The target is small ribosomal subunit protein uS8, from bacteria.

Target sequence: MMTDPISDMLARIRNAALARHDRAEMPHSHVKQHIAAVLKAEGFLDDVRVSEGEGRKTLTLVMRYGRDRASAIDGVRRISAPGRRVYVRFDRIPRVRSGMGISILSTSRGVMTDRQAREQRVGGELLCEVW

Starting minibinder sequence: DEQEADDRIMLAKLKRYYRGVKENTEELEKKSGGREAFKGDVSELKKMVKVLEKLVKKAEKAPPSEKKKYLNKVQALIGKIQKKLDAAEERLAQ

A model of the two together, with the target as the first chain:
């Protein structure tokens, strides 16, 4: 049992990008699927897939690469973690890389980007940053 | 082929920037409260964001041979908008 499934997800993304693998796989969860959907919508991933076998669900991220297999993801960082949660008001959400990156929040209205949270005027838990 | 992949990634990044400068322009308008000292800045920025929106759409639709050209124009215009936003926001804080 891992203590921070989101940290594990981010590590698998980072490792896949460094190794230039086509896919990153991990145990499915709803939070991971929601984070992955945000990453796809923002152009960091080519696709997100959920498969099921033997009563277990697997989340598969299809990685996006450019020239010389440089990843569309330059970096990821875990912000809020078990033992040290980070919550922000909508008007205090920091910008990532002057807007070229994103942060992802868990809010009462769902998992969304920093921009979406500011637009909807909702705060939440600042889960991670991606650039 | 490889240029196309690079252009796809750059387009996604520039679209995030475009949404950011659009949001900041709208926020400047709200914070200025329609004050005469800022009406010119807000009007010019809104026109530039409208031009930027059209350029982003052209970059999305452009054939691979022309896509980089439009992406460069998008990036340059974002830079100009951000510079004007920074200056206006500094004046507002004074």
């Amino acid at each position: 049992m891992m203590t921070d499934p989101i940290s594990d997800m981010l590590a698998r993304i980072r490792n896949a990008a460094l190794a230039r693998h086509d896919r990153a796989e991990m145990p499915h969860s709803h939070v991971k699927q929601h984070i992955a959907a945000v990453l796809k919508a923002e152009g960091f991933l080519d696709d997100v897939r959920v498969s099921e076998g033997e009563g277990r669900k697997t989340l598969t991220l299809v990685m996006r690469y450019g020239r010389d297999r440089a990843s569309a993801i330059d970096g990821v960082r875990r912000i809020s973690a078990p033992g040290r949660r980070v919550y922000v008001r909508f008007d205090r959400i920091p910008r990532v890389r002057s807007g070229m990156g994103i942060s992802i929040l868990s809010t009462s209205r769902g998992v969304m980007t920093d921009r979406q949270a500011r637009e909807q005027r909702v705060g939440g838990e600042l889960l991670c940053e991606v650039w | 082929d490889e240029q196309e992949a690079d252009d796809r990634i750059m387009l996604a990044k520039l679209k995030r920037y475009y949404r950011g400068v659009k949001e900041n322009t709208e926020e400047l308008e709200k914070k200025s409260g329609g004050r005469e000292a800022f009406k010119g800045d807000v009007s010019e920025l809104k026109k530039m964001v409208k031009v930027l929106e059209k350029l982003v759409k052209k970059a999305e639709k452009a054939p691979p041979s022309e896509k980089k050209k439009y992406l460069n124009k998008v990036q340059a215009l974002i830079g100009k908008i951000q510079k004007k936003l920074d200056a206006a926001e500094e004046r507002l804080a004074q």

All structures and binding outcomes here are model predictions, and none is an experimental measurement.

## Candidate 1: D6→Q

The edit D6→Q, in the binder's first helix, ranks worse than the starting design. Neither version can be placed reliably on the target, so there are no contacts to explain the difference. The starting design remains the template, the best design so far, on which the next edit is made.

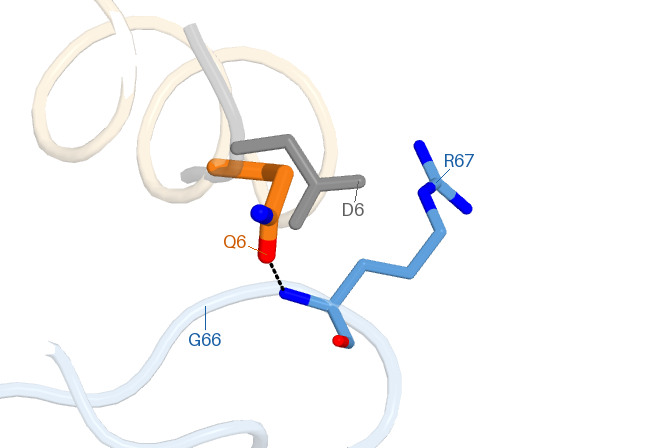
The binder edit D6→Q, with the old side chain in gray, the new one in orange, and target residues G66 and R67 in blue. These views use one predicted model apiece and draw its polar contacts as dashes; the text follows the consensus of the predictions, so the two can differ.

## Candidate 2: N24→R

With N24→R, farther along the same helix, the design ranks far better. The model now settles on a binding position, with the new arginine lying against target R95. Two positive side chains may seem poor partners, but arginines can stack their flat guanidinium groups, which could be what helps here. This candidate becomes the template.

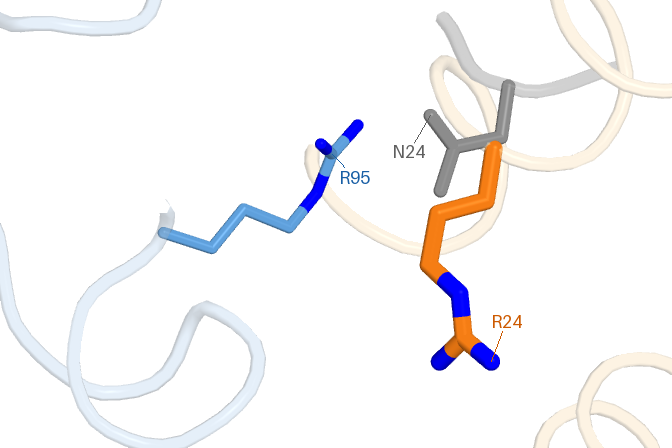
N24→R beside target R95.

## Candidate 3: R8→Y/Y17→F

The pair R8→Y/Y17→F is inferior by the score and is dropped. Binder R8 forms a salt bridge with target D46 while sitting near the positive target R64. Tyrosine rests against R64 but gives up the bridge. At binder position 17, phenylalanine keeps the contact with target M100 and adds target S98. The lost bridge is a plausible cost, though the two edits cannot be judged separately.

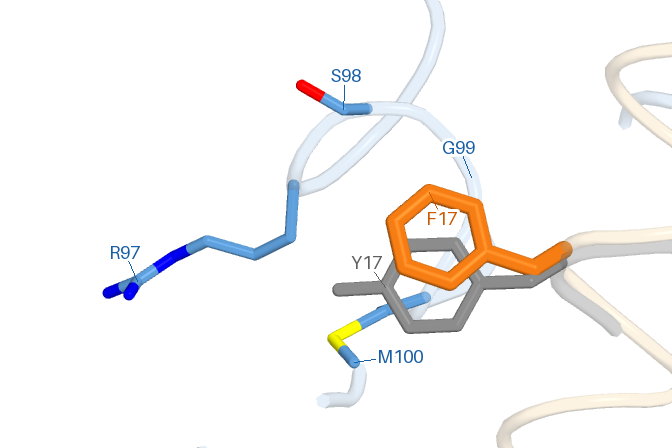
Y17→F with target residues R97 through M100.

## Candidate 4: R24→Y

R24→Y ranks far worse than the template. Where the binder's arginine lies against target R95, tyrosine only grazes it. The rigid ring may be unable to reproduce the fit of a long, flexible side chain, and R24 stays.

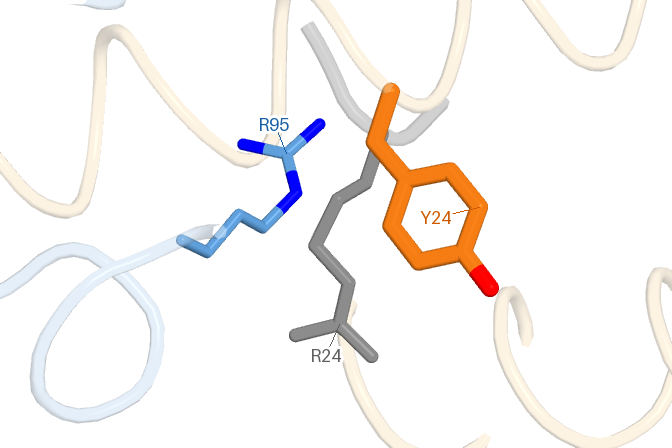
R24→Y next to target R95.

## Candidate 5: D6→S

D6→S leaves the ranking about the same. Serine preserves the hydrogen bond to the backbone of target R67, but loses aspartate's salt bridge and packing with that residue. Elsewhere, binder R16 gains contact with target E42, and the positive charges of binder R24 and target R95 draw closer. The salt bridge at position 6 appears dispensable in this setting, but with nothing gained, the template keeps D6.

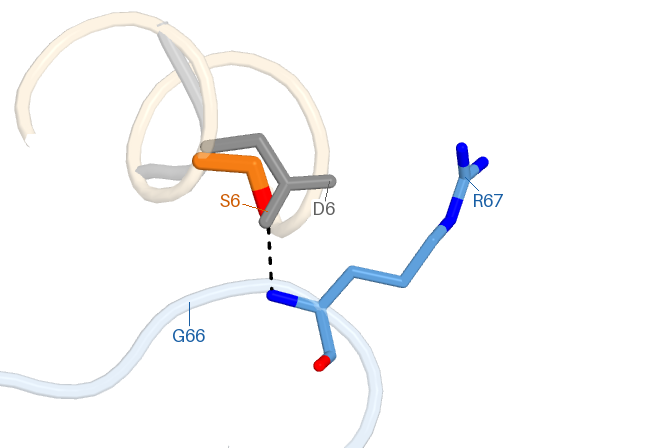
D6→S with target G66 and R67.

## Candidate 6: Y17→R

By the score, Y17→R is roughly level with the template, which stays as it is. Both side chains lean on target M100, and binder R16 again picks up contact with target E42. Arginine's hydrocarbon stem can probably stand in for the ring, suggesting that this spot does not require an aromatic residue.

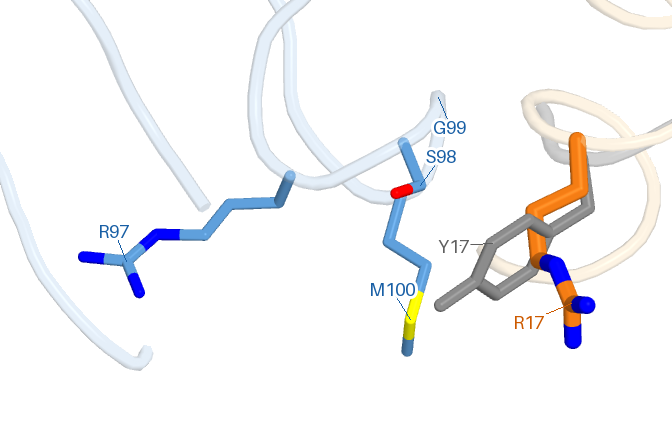
Y17→R alongside target R97, S98, G99 and M100.

## Candidate 7: R24→D

Reversing the charge with R24→D gives a far inferior score, so arginine is retained. Aspartate touches target R95 and even forms a salt bridge with it. However, binder E27 loses its own bridge to R95, and binder E23 shifts its packing from target R118 to R95. One reading is that another acid among these glutamates competes for the same partner. An attractive new pair has to be weighed against what happens to its neighbours.

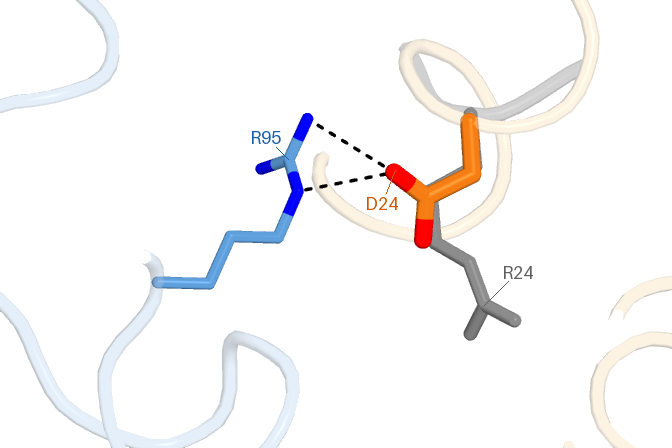
R24→D shown with target R95.

## Candidate 8: I9→Y/E23→Q

Together, I9→Y/E23→Q rank worse, and the template is unchanged. Binder I9 nestles against target R64, Y65 and A72, whereas tyrosine trades R64 for G66. Binder Q23 gives up glutamate's salt bridges to target R95 and R118, and lies against target R115 and R118.

The changes spread along the helix. Binder R8 loses its bridge to target D46, and binder Q3 its hydrogen bond to target R67. Meanwhile, binder R24 gains a hydrogen bond to the target S98 backbone, and binder E27 a bridge to target R118. The bulky tyrosine may be nudging the helix, but this pair alone cannot show which edit is responsible.

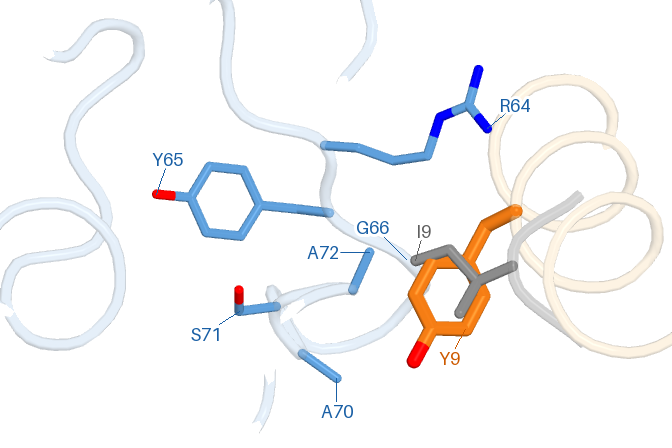
I9→Y among target residues including R64, Y65, G66 and A72.

## Candidate 9: R16→Y

R16→Y is far inferior by the score and is set aside. Binder R16 hydrogen-bonds to the backbones of target E42 and M100 while resting on target F44, linking two separate stretches of the target chain. With tyrosine, the model finds no dependable binding position. A single hydroxyl probably cannot replace arginine's several hydrogen-bond donors.

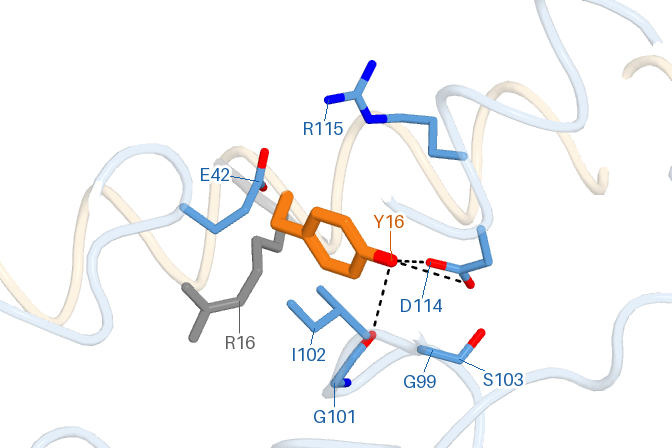
R16→Y with target residues including E42, G99, I102 and R115.

## Candidate 10: I9→D

The design ranks far worse with I9→D. Isoleucine's fit against target R64, Y65 and A72 gives way to a complex too uncertain to interpret. Aspartate offers less nonpolar surface and is costly to remove from water, which likely makes it a poor match for this patch. The template keeps I9.

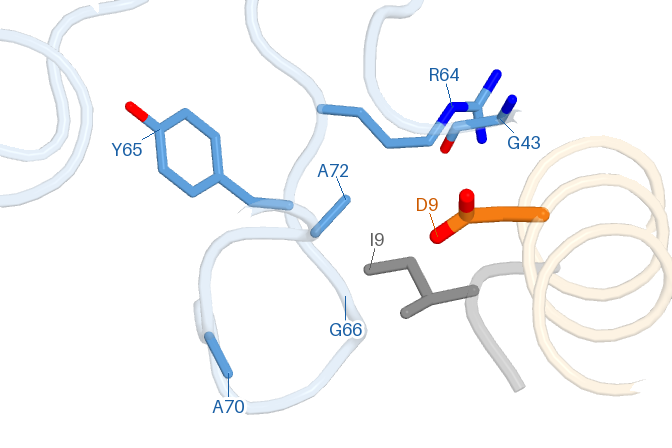
I9→D near target G43, R64, Y65 and A72.

## Candidate 11: G20→D

G20→D ranks better and is carried into the template. Glycine hardly reaches target R95, while aspartate forms a salt bridge with it and packs against both R95 and target G99. Binder A5, A12 and R16 also gain contacts with target G66, G43 and E42, respectively, although binder K13 loses a bridge to target D74.

Unlike aspartate at position 24, this acid engages R95 without costing binder E27 its bridge, which may explain the different result. Replacing a flexible glycine could also steady the helix.

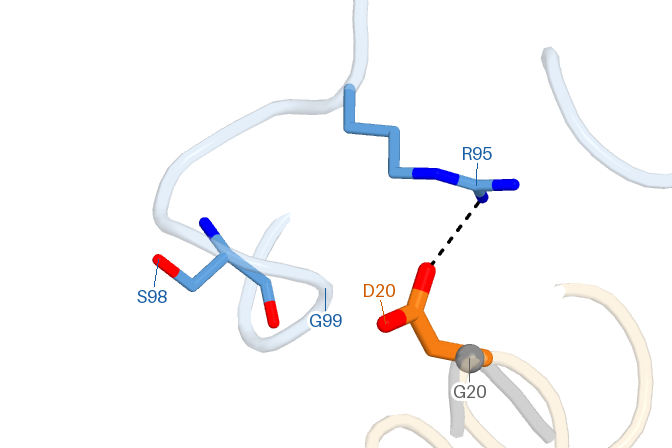
G20→D with target R95, S98 and G99.

## Candidate 12: R16→H

R16→H ranks far worse and is not kept. Histidine retains the hydrogen bonds to the backbones of target E42 and M100, along with the packing on target E42 and F44. It even adds another hydrogen bond to E42 and a contact with target I102, while binder K13 regains its bridge to target D74. These contacts do not account for the drop. Arginine's reach or positive charge may matter, since histidine is shorter and usually neutral.

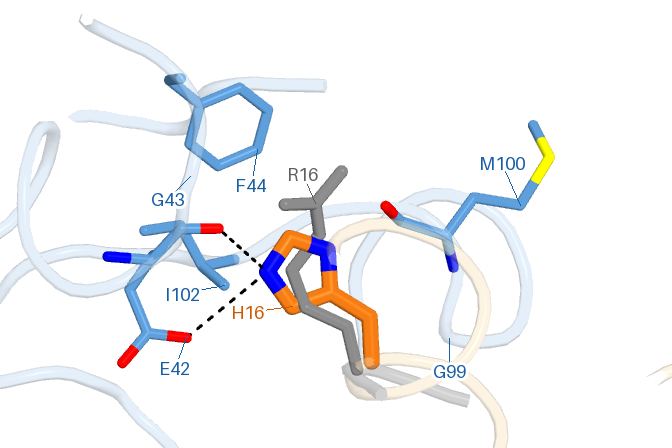
R16→H amid target E42, F44, M100 and I102.

## Candidate 13: R16→Y

Tried on the template that now carries D20, R16→Y is again far inferior by the score. Without arginine's links to target E42, F44 and M100, the binder has no reliable predicted placement. The added salt bridge at position 20 apparently cannot compensate, and R16 stays.

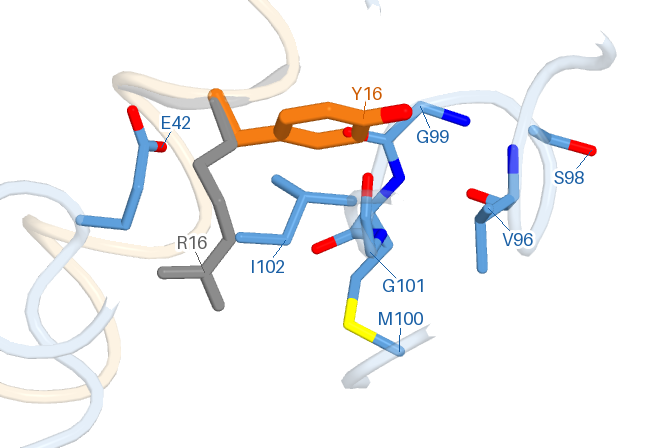
The R16→Y variant laid onto the earlier design's pose, with target residues including E42, M100 and I102.

## Candidate 14: E23→Q

On its own, E23→Q is superior by the score and joins the template. Glutamate's salt bridges to target R95 and R118 are replaced by hydrogen bonds to R118 and the backbone of target R115, with packing against both. Glutamine's amide can donate a hydrogen bond to a backbone carbonyl, as a charged glutamate cannot, and that may be its advantage. The result casts suspicion on I9→Y in candidate 8, although that template lacked D20.

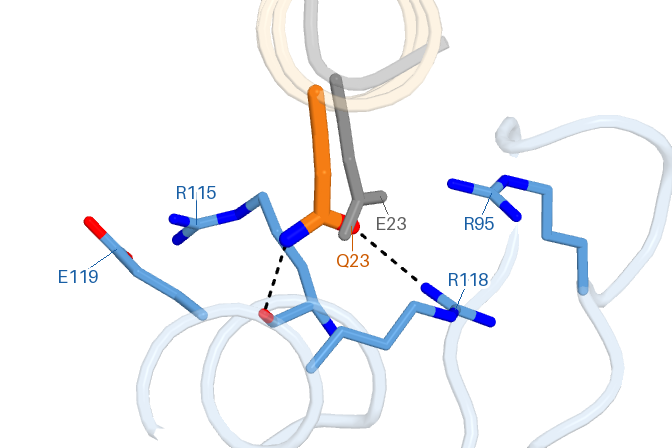
E23→Q with target R95, R115, R118 and E119.

## Candidate 15: Q3→E

Q3→E makes little difference to the ranking, so Q3 remains. The binder's glutamine hydrogen-bonds to target R67, whereas glutamate only brushes it despite their opposite charges. This bond near the end of the helix seems to contribute little.

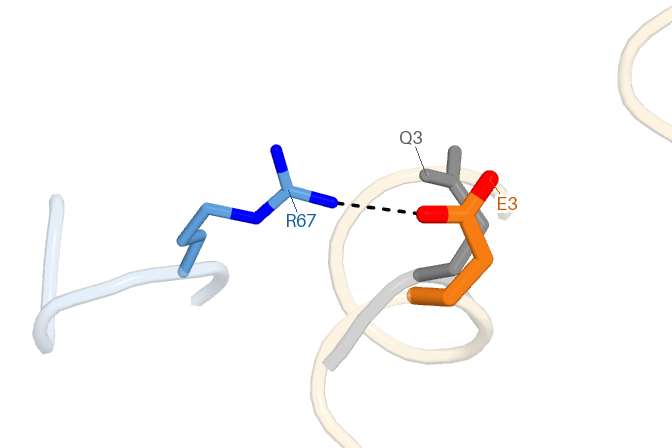
Q3→E beside target R67.

## Candidate 16: R16→L

With R16→L, the candidate ranks far worse and is discarded. Leucine is suited to nonpolar packing, but its side chain cannot make arginine's hydrogen bonds to the target E42 and M100 backbones, and the predicted docking becomes uncertain. Taken with tyrosine and histidine, this suggests that the site needs arginine's combination of length, charge and donors.

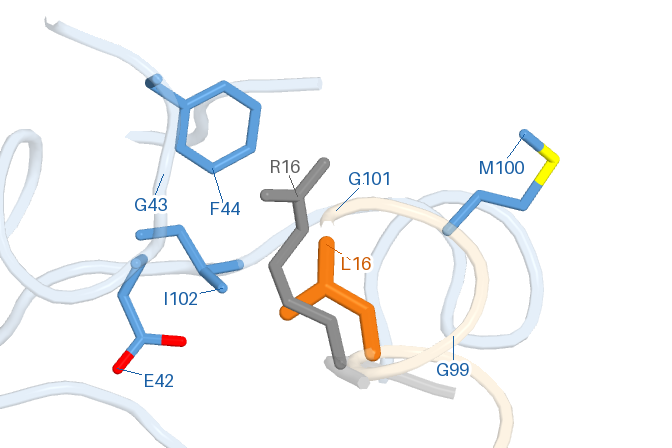
R16→L with target residues including E42, F44 and M100.

## Candidate 17: E2→D

E2→D roughly ties with the template and is not adopted. Both acids lie against target R67, and the shorter aspartate no longer sits close to the negative target D68. Any repulsion relieved at this edge of the interface appears to be minor.

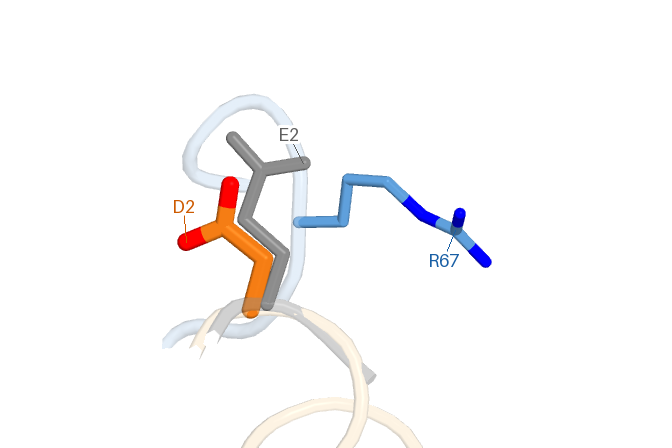
E2→D next to target R67.

## Candidate 18: R19→E

The charge reversal R19→E proves far inferior by the score. Binder R19 forms a salt bridge with target E42 while lying against the positive target R115. Glutamate keeps the R115 contact and removes that pairing of like charges, but forfeits the bridge. Engaging E42 seems to matter much more than avoiding R115, and the template retains R19.

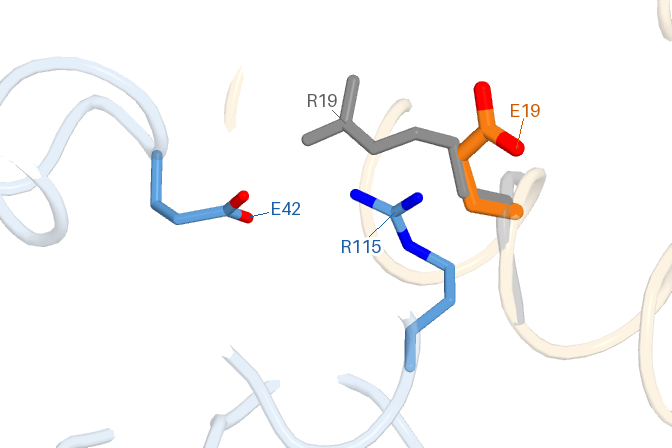
R19→E with target E42 and R115.

## Candidate 19: D1→S/Y17→M

D1→S/Y17→M ranks better, and both edits enter the template. Binder position 1 makes no lasting target contact with either residue. At position 17, methionine keeps tyrosine's contact with target M100 but loses the one with target G99. Binder Q82, in the third helix, gains a hydrogen bond to the target S98 backbone. A slimmer side chain might make room for that bond, or serine might help cap the first helix, but neither edit is tested alone.

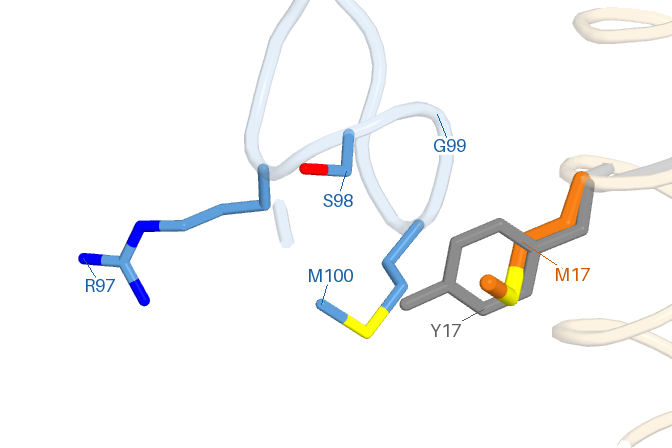
Y17→M alongside target residues R97 through M100.

## What this target wants

Candidate 19 is the best design overall. It carries D1→S/Y17→M/G20→D/E23→Q/N24→R, ranks far better than the start, and has a confidently predicted interface.

Final sequence: SEQEADDRIMLAKLKRMYRDVKQRTEELEKKSGGREAFKGDVSELKKMVKVLEKLVKKAEKAPPSEKKKYLNKVQALIGKIQKKLDAAEERLAQ

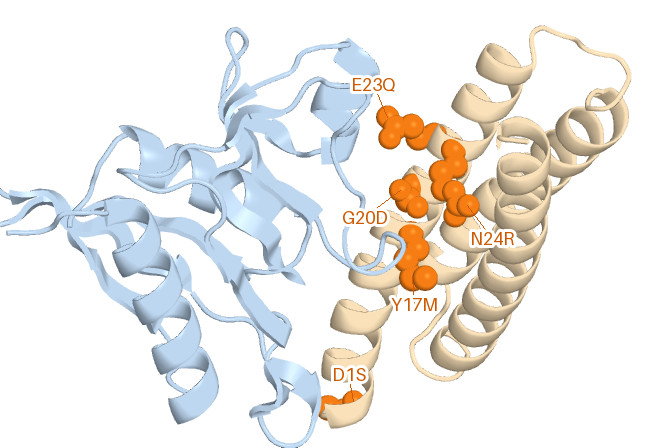
The whole final complex, with the target in pale blue, the binder in pale orange, and side chains that differ from the start as orange spheres.

The predictions favor a binder that does nearly all its work with one helix, bearing three key arginines. R16 links the backbones of target E42 and M100, R19 pairs with the charge of target E42, and R24 lies against target R95. Toward the target's arginine-rich patch, they favor aspartate at binder position 20 to pair with R95, and a neutral glutamine at position 23 to hydrogen-bond with R115 and R118.

Nonpolar packing is favored at binder position 9, where isoleucine fits against target R64, Y65 and A72. Position 17 is more permissive, with every side chain tried reaching target M100 and methionine present in the best design. Binder positions 2, 3 and 6, around target R67, tolerate some modest edits without gaining from them.

By these predictions, the things to avoid are replacing any of the three key arginines and putting an acid, or possibly a bulky ring, at position 9. Charge matching alone is a poor guide here: an acid near a target arginine ranks better at binder position 20, but far worse at 19 or 24.